The surface this nanobody covered was a largely helical patch on an AA1-like domain-containing protein from Teratosphaeria destructans. It presented a mix of small polar side chains, charged groups and a few hydrophobic ones.

Target sequence: MYTSLLTLTLALATSTPITALSIQSRSTTVAQGTQSCKAKDSGNAITYTVFIGSPFDGDFCHTIQHTINSELGLSKQDIKSGTGTIEWRDCDSHASGQNYKLLFEYQHNHGAEINKALHGLFPSINGFNCPHH

Starting nanobody sequence: QVQLAETGGGLVQPGGARTLSCAASESIPFLIIMGWYRQAPGKPRELVAEITSVGKTKYGDSLKGRFTISRDNAANTVNLQMNNLAPEDTALYYCNAFALGKPGFEDYWGQGTQVTVSS

Structure prediction before any mutation:
């Protein structure tokens, strides 16, 4: 006659694991207004993989690329010629158009400039955390 | 298209100071570099100063450290503080914005503002 109390306690416990699994299974996508940035040191360069929780617009990809180049402090001539600019690998739609996925390379010790550029373009996102190497 | 509005030109005495200001229009998708150029009669247009969105500056060789460029990205403005002006600084001063266009980069120019240093 008292099985209802035990049933209620078990129901609360089972709902929590599903929520945790859902969050972990989406590690390659990000919620709107959030970001993820990973950096891999290949010895000669740093490869950045960035997910941006904003609706994808492919025309904005070149604005992102050259905002980063501007924040790196490259001259007008260097940007025009591609001298010392980031190695832009990919700017794709991700998560059914709800994310950007960026892939690019640059030399060491420029994570702060990259983060400043990305925050300037996506000010509703509370900062970017590309590692500083 | 980007429109640039210069203010602050005019007549100034030798040794004087002047601030030029340039405001960019609201529909700018992205201003990579902003700057000032000048052209005296019979001479080619020359760089005075440029500033990136990170605040890095470059100055023309002939300025002797008398000019300072600054930029307000939130207001889309660039300012040129000119000190210790001399007759050789007499020129038409142009605001420039270097921005992403289609298909590539575009230079946008103001109409120019005249600075005249009396001799």
């Amino acid at each position: 006659m008292y099985t209802s109390l035990l049933t209620l306690t078990l129901a609360l416990a089972t709902s929590t694991p599903i929520t945790a699994l859902s969050i972990q299974s989406r590690s390659t996508t990000v919620a709107q207004g959030t970001q993820s940035c990973k950096a891999k040191d290949s010895g000669n360069a740093i490869t950045y993989t960035v997910f941006i929780g904003s609706p994808f617009d492919g025309d904005f990809c070149h604005t992102i690329q050259h905002t980063i180049n501007s924040e790196l402090g490259l001259s007008k001539q260097d940007i025009k010629s591609g001298t010392g600019t980031i190695e832009w690998r990919d700017c794709d739609s991700h998560a059914s158009g709800q994310n950007y996925k960026l892939l690019f390379e640059y030399q060491h010790n420029h994570g702060a400039e990259i983060n400043k550029a990305l925050h300037g373009l996506f000010p509703s996102i509370n900062g970017f955390n590309c590692p500083h190497h | 298209q980007v429109q640039l509005a210069e203010t602050g030109g005019g007549l100034v005495q030798p040794g004087g100071a002047r601030t030029l200001s340039c405001a960019a229009s609201e529909s700018i998708p992205f201003l990579i570099i902003m700057g000032w150029y000048r052209q005296a009669p019979g001479k080619p247009r020359e760089l005075v100063a440029e500033i990136t969105s990170v605040g890095k500056t470059k100055y023309g060789d002939s300025l002797k450290g008398r000019f300072t460029i600054s930029r307000d990205n939130a207001a889309n403005t660039v300012n040129l503080q000119m000190n210790n002006l001399a007759p050789e600084d007499t020129a038409l001063y142009y605001c420039n914005a270097f921005a992403l266009g289609k298909p590539g980069f575009e230079d946008y120019w103001g109409q120019g503002t005249q600075v005249t240093v009396s001799s």

All structures and binding effects described here came from computational prediction, not from experiments. Residues are numbered sequentially along each chain, without an antibody numbering scheme.

In the starting model, the binder's CDR1 residues F30 and I32 rested on target T63 and H66. In CDR3, L100 lay against target H62, F105 against H66, I79 and K80, and F98 against K76, I79 and K80. Binder Y37 and N96 hydrogen-bonded to target K76, and D107 formed salt bridges with both lysines. Each round made one mutation in the running best, which at first was this design.

The first round, F30A in CDR1, left predicted binding about the same. The phenylalanine had packed on target T63, and the alanine touched both H62 and T63, while binder F105 lost its contact with K80. The large ring seemed to contribute little, but removing it brought no gain, so the starting design stayed.

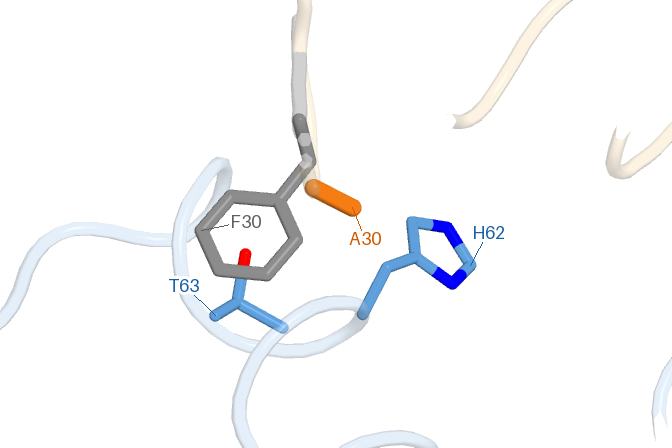
F30A near target H62 and T63, with the old binder laid onto the new pose, the old side chain in gray, the new one in orange and target residues in blue. Throughout, dashed lines are the polar contacts of just the one model drawn; the text counts only contacts that most of the models share.

F30Y likewise made no appreciable difference to predicted binding and was set aside. The tyrosine only grazed target D59 and T63, and its added hydroxyl found no steady hydrogen bond.

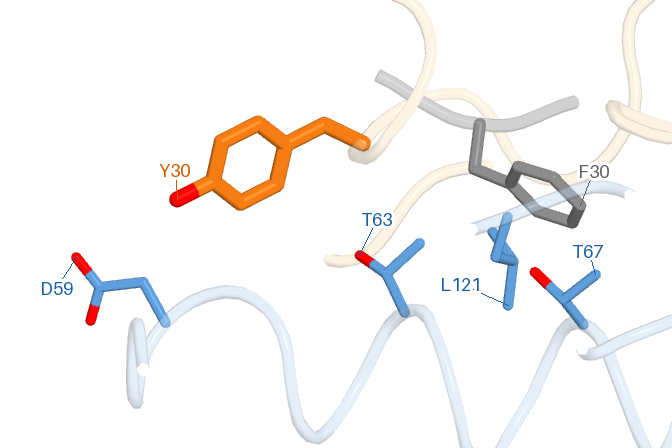
F30Y with target D59, T63, T67 and L121.

In CDR2, V54E was predicted to destabilize the complex severely. The valine had only brushed target E71 and K116, and with glutamate the model could not place the binder reliably. A negative charge near E71 may have been repelled, although no trustworthy structure was available to show it. Valine was retained.

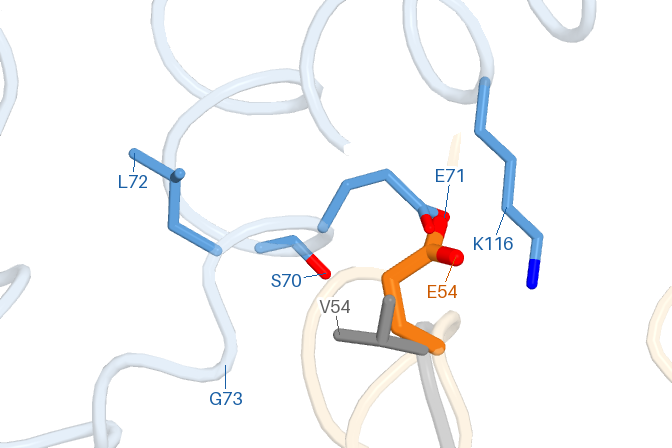
V54E laid onto the earlier design's pose, with target S70, E71, L72, G73 and K116.

The CDR3 mutation F105L was predicted to bind better and became the running best. Leucine packed on the same target residues as phenylalanine had: H66, I79 and K80. The contacts alone therefore did not explain the gain, though a smaller, more flexible hydrophobic side chain may have fitted among them more easily.

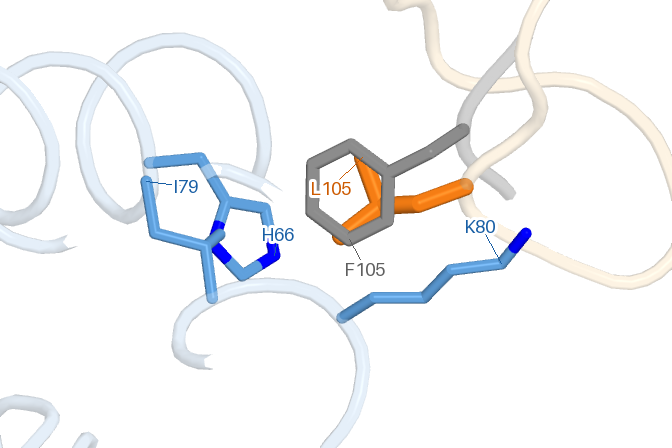
F105L with target H66, I79 and K80.

On that background, F30N was predicted to stabilize the complex and was carried forward. Here the phenylalanine had packed on target F60 and T63, whereas the asparagine hydrogen-bonded to T63. Binder L105 lost its contact with K80. Since neither alanine nor tyrosine had helped, the benefit probably came from a short polar group pairing with the threonine rather than from size alone.

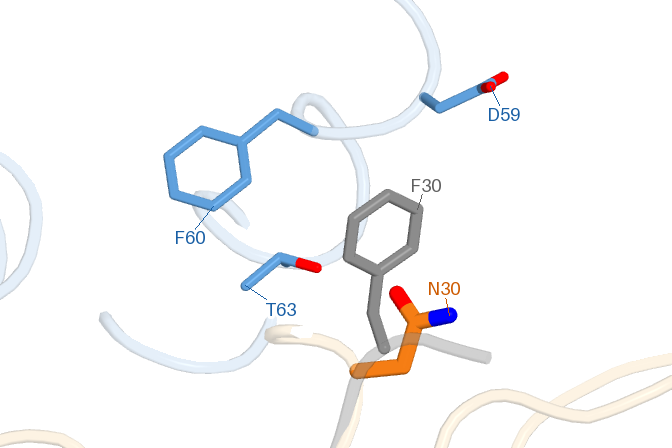
F30N with target D59, F60 and T63.

With N96Y in CDR3, the nanobody was predicted to bind worse. The asparagine's hydrogen bond to target K76 gave way to a glancing contact, and binder Y37 lost its own bond to that lysine. Binder I33 and T52 also came off target S70. A salt bridge gained between D107 and target K80 did not compensate. The ring probably disturbed the polar groups gathered around K76, and N96 stayed.

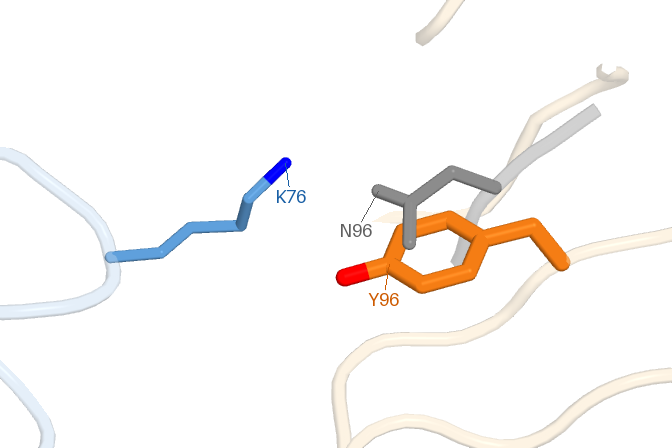
N96Y with target K76.

E50F, in CDR2, was predicted to bind far worse and was dropped. The glutamate had made only marginal contact with target K76, yet its replacement left no dependable model of the complex. Losing a negative charge near the lysine, or crowding it with a ring, could have been responsible. A residue with little direct contact was not necessarily free to change.

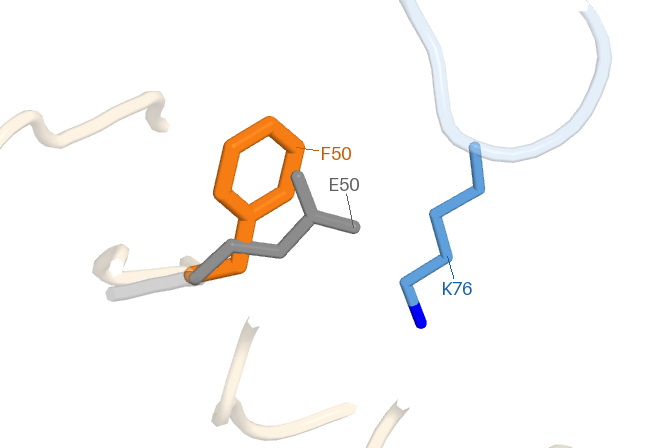
E50F with target K76.

Back in CDR1, P29H had a roughly neutral predicted effect. Histidine preserved the proline's packing on target F60 and added a hydrogen bond to T63 involving the backbone. An extra bond did not guarantee an improvement, and the running best kept its proline.

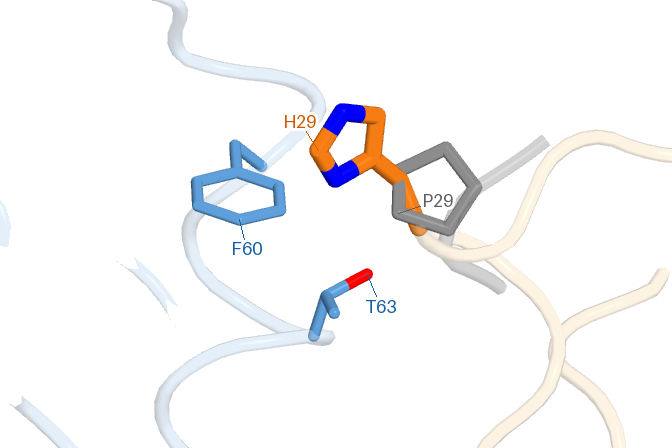
P29H with target F60 and T63.

Predicted binding also held about level with L100F in CDR3. Leucine had packed on target H62 and T63, while phenylalanine kept only H62. Elsewhere, binder S53 gained a hydrogen bond to target T67 and L105 regained K80, but T52 and K56 lost their packing on S70 and E71. These shifts may have offset one another, and L100 remained.

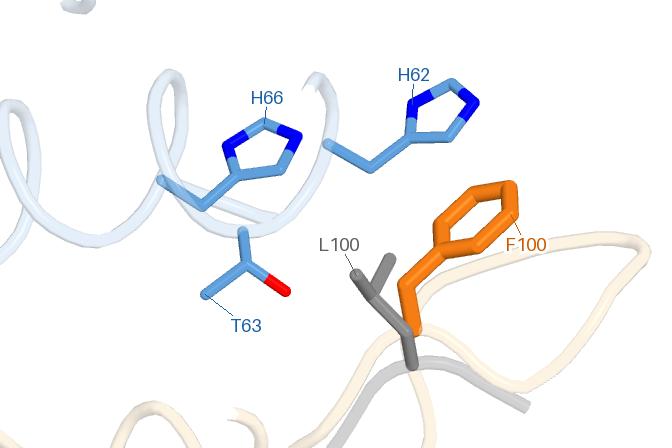
L100F with target H62, T63 and H66.

The next round, F98E in CDR3, was predicted to destabilize the complex greatly and was discarded. Phenylalanine had lain across target K76, I79 and K80, and the glutamate variant could not be positioned with confidence. An acid might seem a natural partner for these lysines, but a lysine also has a long hydrocarbon stem. Those stems and I79 likely formed a greasy surface that suited the ring.

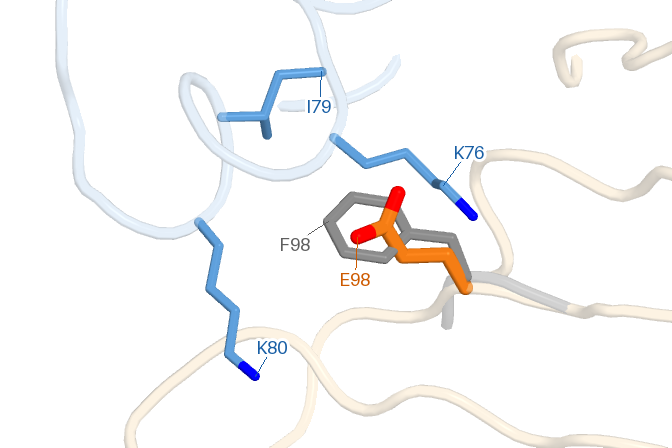
F98E laid onto the earlier design's pose, with target K76, I79 and K80.

T52N, in CDR2, was predicted to bind better and joined F105L and F30N in the running best. Threonine had simply packed on target S70, whereas asparagine hydrogen-bonded to both S70 and E71. Binder V54 gained packing on target L121, although K56 lost a hydrogen bond to the E71 backbone. An amide can both donate and accept hydrogen bonds, which plausibly suited this polar stretch of helix.

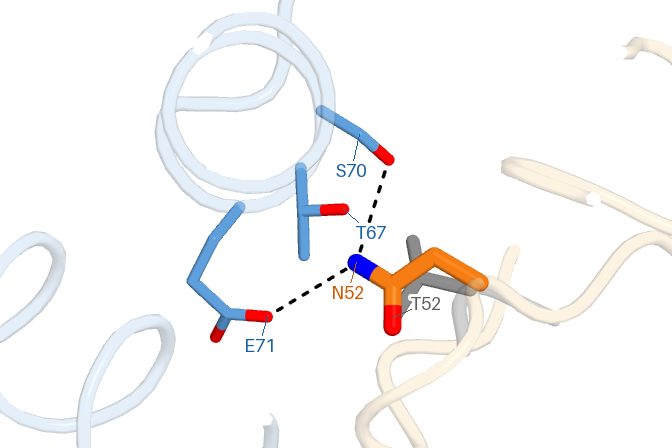
T52N with target T67, S70 and E71.

Shortening a CDR1 side chain with I33V left the predicted stability of the complex essentially unchanged. Valine kept the isoleucine's contact with target K76 but no longer reached S70, which binder V54 now touched. Binder N52 traded its bonds to S70 and E71 for one to the S70 backbone, E50 bonded to the K76 backbone, and I32 left T63. The interface appeared to rearrange without net benefit, so I33 was kept.

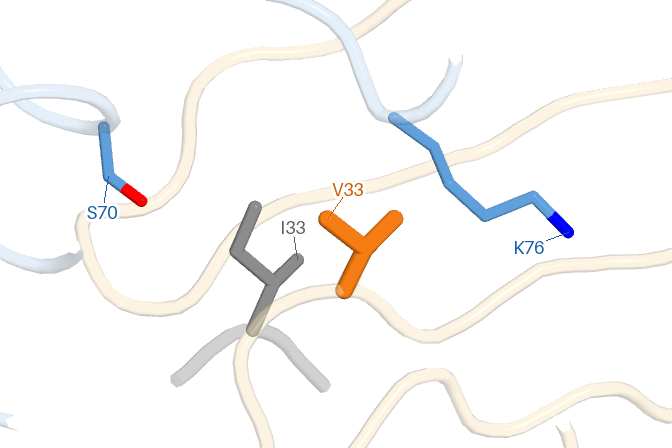
I33V with target S70 and K76.

G101T in CDR3 was predicted to stabilize the complex, making it the new running best. Neither glycine nor threonine had a persistent contact with the target, so the contacts offered no explanation. Replacing a flexible glycine may have steadied the loop, but that was conjecture.

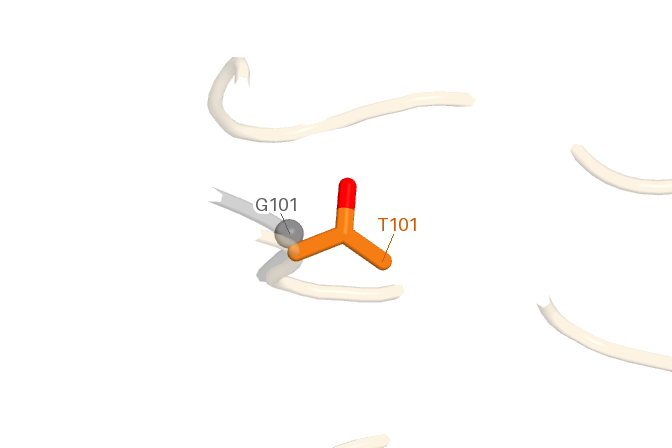
G101T, with no target residue close enough to be drawn.

The I32F variant, altered in CDR1, was predicted to bind much worse and was not kept. Phenylalanine retained the isoleucine's packing on target T63 and H66 and extended it to H62, while binder K56 gained a hydrogen bond to the E71 backbone. These additions did not account for the decline. The ring may have been too bulky to sit comfortably against the helix.

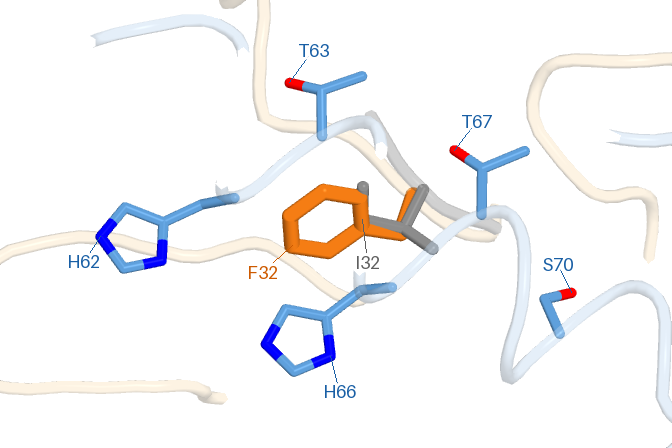
I32F with target H62, T63, H66, T67 and S70.

For K56Y in CDR2, the prediction was worse binding. Tyrosine packed on target E71, as lysine had, and also reached the loop residue G73. Binder K58 gained a hydrogen bond to the G73 backbone, but S53 lost its bond to T67. That loss, or the removal of a positive charge beside E71, may have outweighed the gains. Lysine stayed.

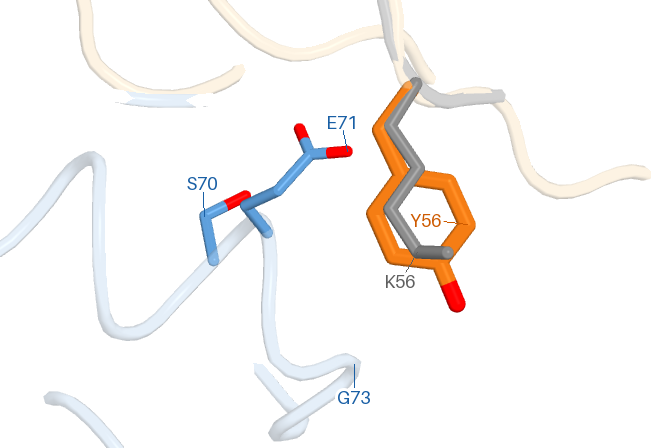
K56Y with target S70, E71 and G73.

Returning a ring to CDR3 with L105Y was predicted to destabilize the complex sharply. Leucine had been packing on target H66, but tyrosine lay on I79 and K80 instead. Binder P29 and I33 lost their contacts with target F60 and S70, although D107 gained a salt bridge to K80. Together with the earlier comparison against phenylalanine, this suggested that the site preferred an aliphatic side chain, and L105 was retained.

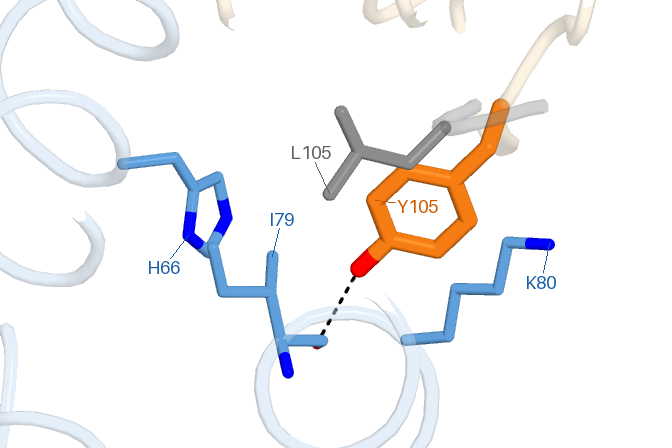
L105Y with target H66, I79 and K80.

N52Y in CDR2 was predicted to bind far worse than the running best, which stood. Tyrosine still packed on target S70 but lacked the asparagine's hydrogen bonds to S70 and E71. Binder I33, V54 and K56 also lost their packing on S70, T67 and E71, respectively. The ring probably held its neighbors away from the helix while removing the bonds that had distinguished asparagine from threonine.

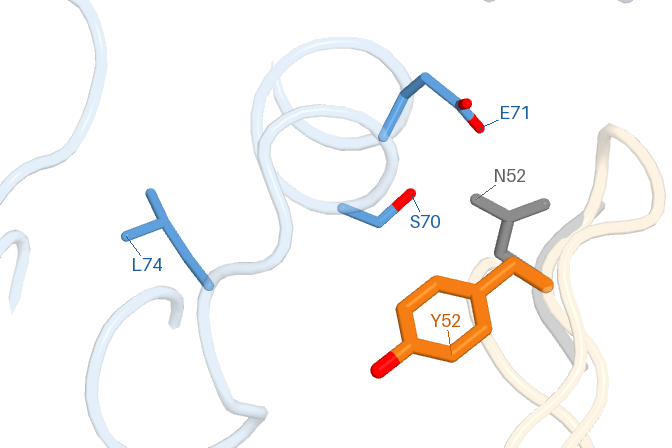
N52Y with target S70, E71 and L74.

F98D, in CDR3, was predicted to destabilize the complex heavily and was rejected. Aspartate formed salt bridges with target K76 and K80, but of the phenylalanine's packing it kept only K76, giving up I79 and K80. Binder P29, I33 and L105 also lost contact with target F60, S70 and H66. As with glutamate, opposite charge apparently could not replace broad hydrophobic coverage.

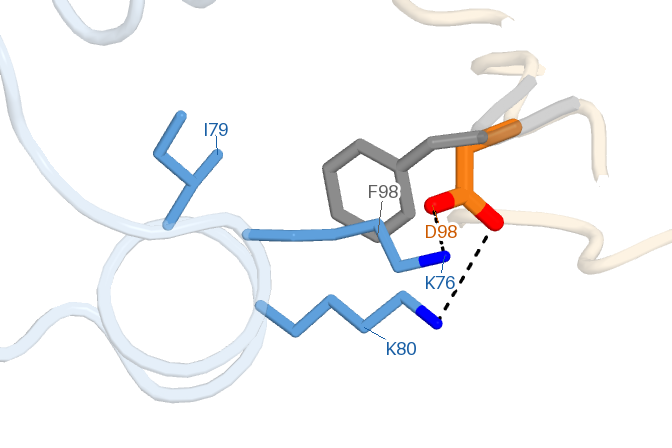
F98D with target K76, I79 and K80.

The best design overall carried F30N, T52N, G101T and F105L. It was predicted to bind far better than the starting nanobody, and its interface was modelled with confidence.

Final nanobody sequence: QVQLAETGGGLVQPGGARTLSCAASESIPNLIIMGWYRQAPGKPRELVAEINSVGKTKYGDSLKGRFTISRDNAANTVNLQMNNLAPEDTALYYCNAFALTKPGLEDYWGQGTQVTVSS

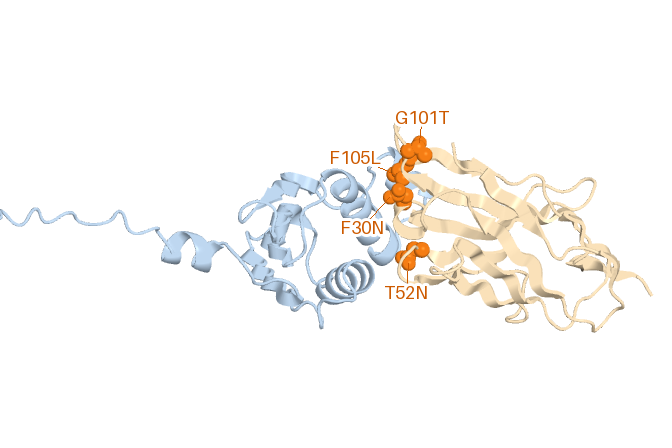
The final complex, with the target in pale blue, the binder in pale orange and side chains that differ from the start as orange spheres.

For this target, the predictions favored short polar side chains along the helix bearing T63, S70 and E71. Asparagine suited binder position 30, bonding to T63, and position 52, bonding to S70 and E71. Aliphatic residues supplied much of the surrounding packing: binder I32 and L105 on target H66, I33 on S70 and K76, and V54 on T67, G120 and L121. Threonine was preferred to glycine at binder position 101, without an evident contact.

Around target K76, I79 and K80, the predictions favored phenylalanine at binder position 98, with polar partners beside it. Binder Y37 and N96 hydrogen-bonded to K76, while D107 and E106 formed salt bridges with K76 and K80, respectively. Binder positions 29, 33 and 100 tolerated the changes tried. The substitutions to avoid, according to the models, were acids at binder positions 54 and 98 and the aromatic rings tested at 32, 50, 52, 56, 96 and 105, even where they brought new contacts.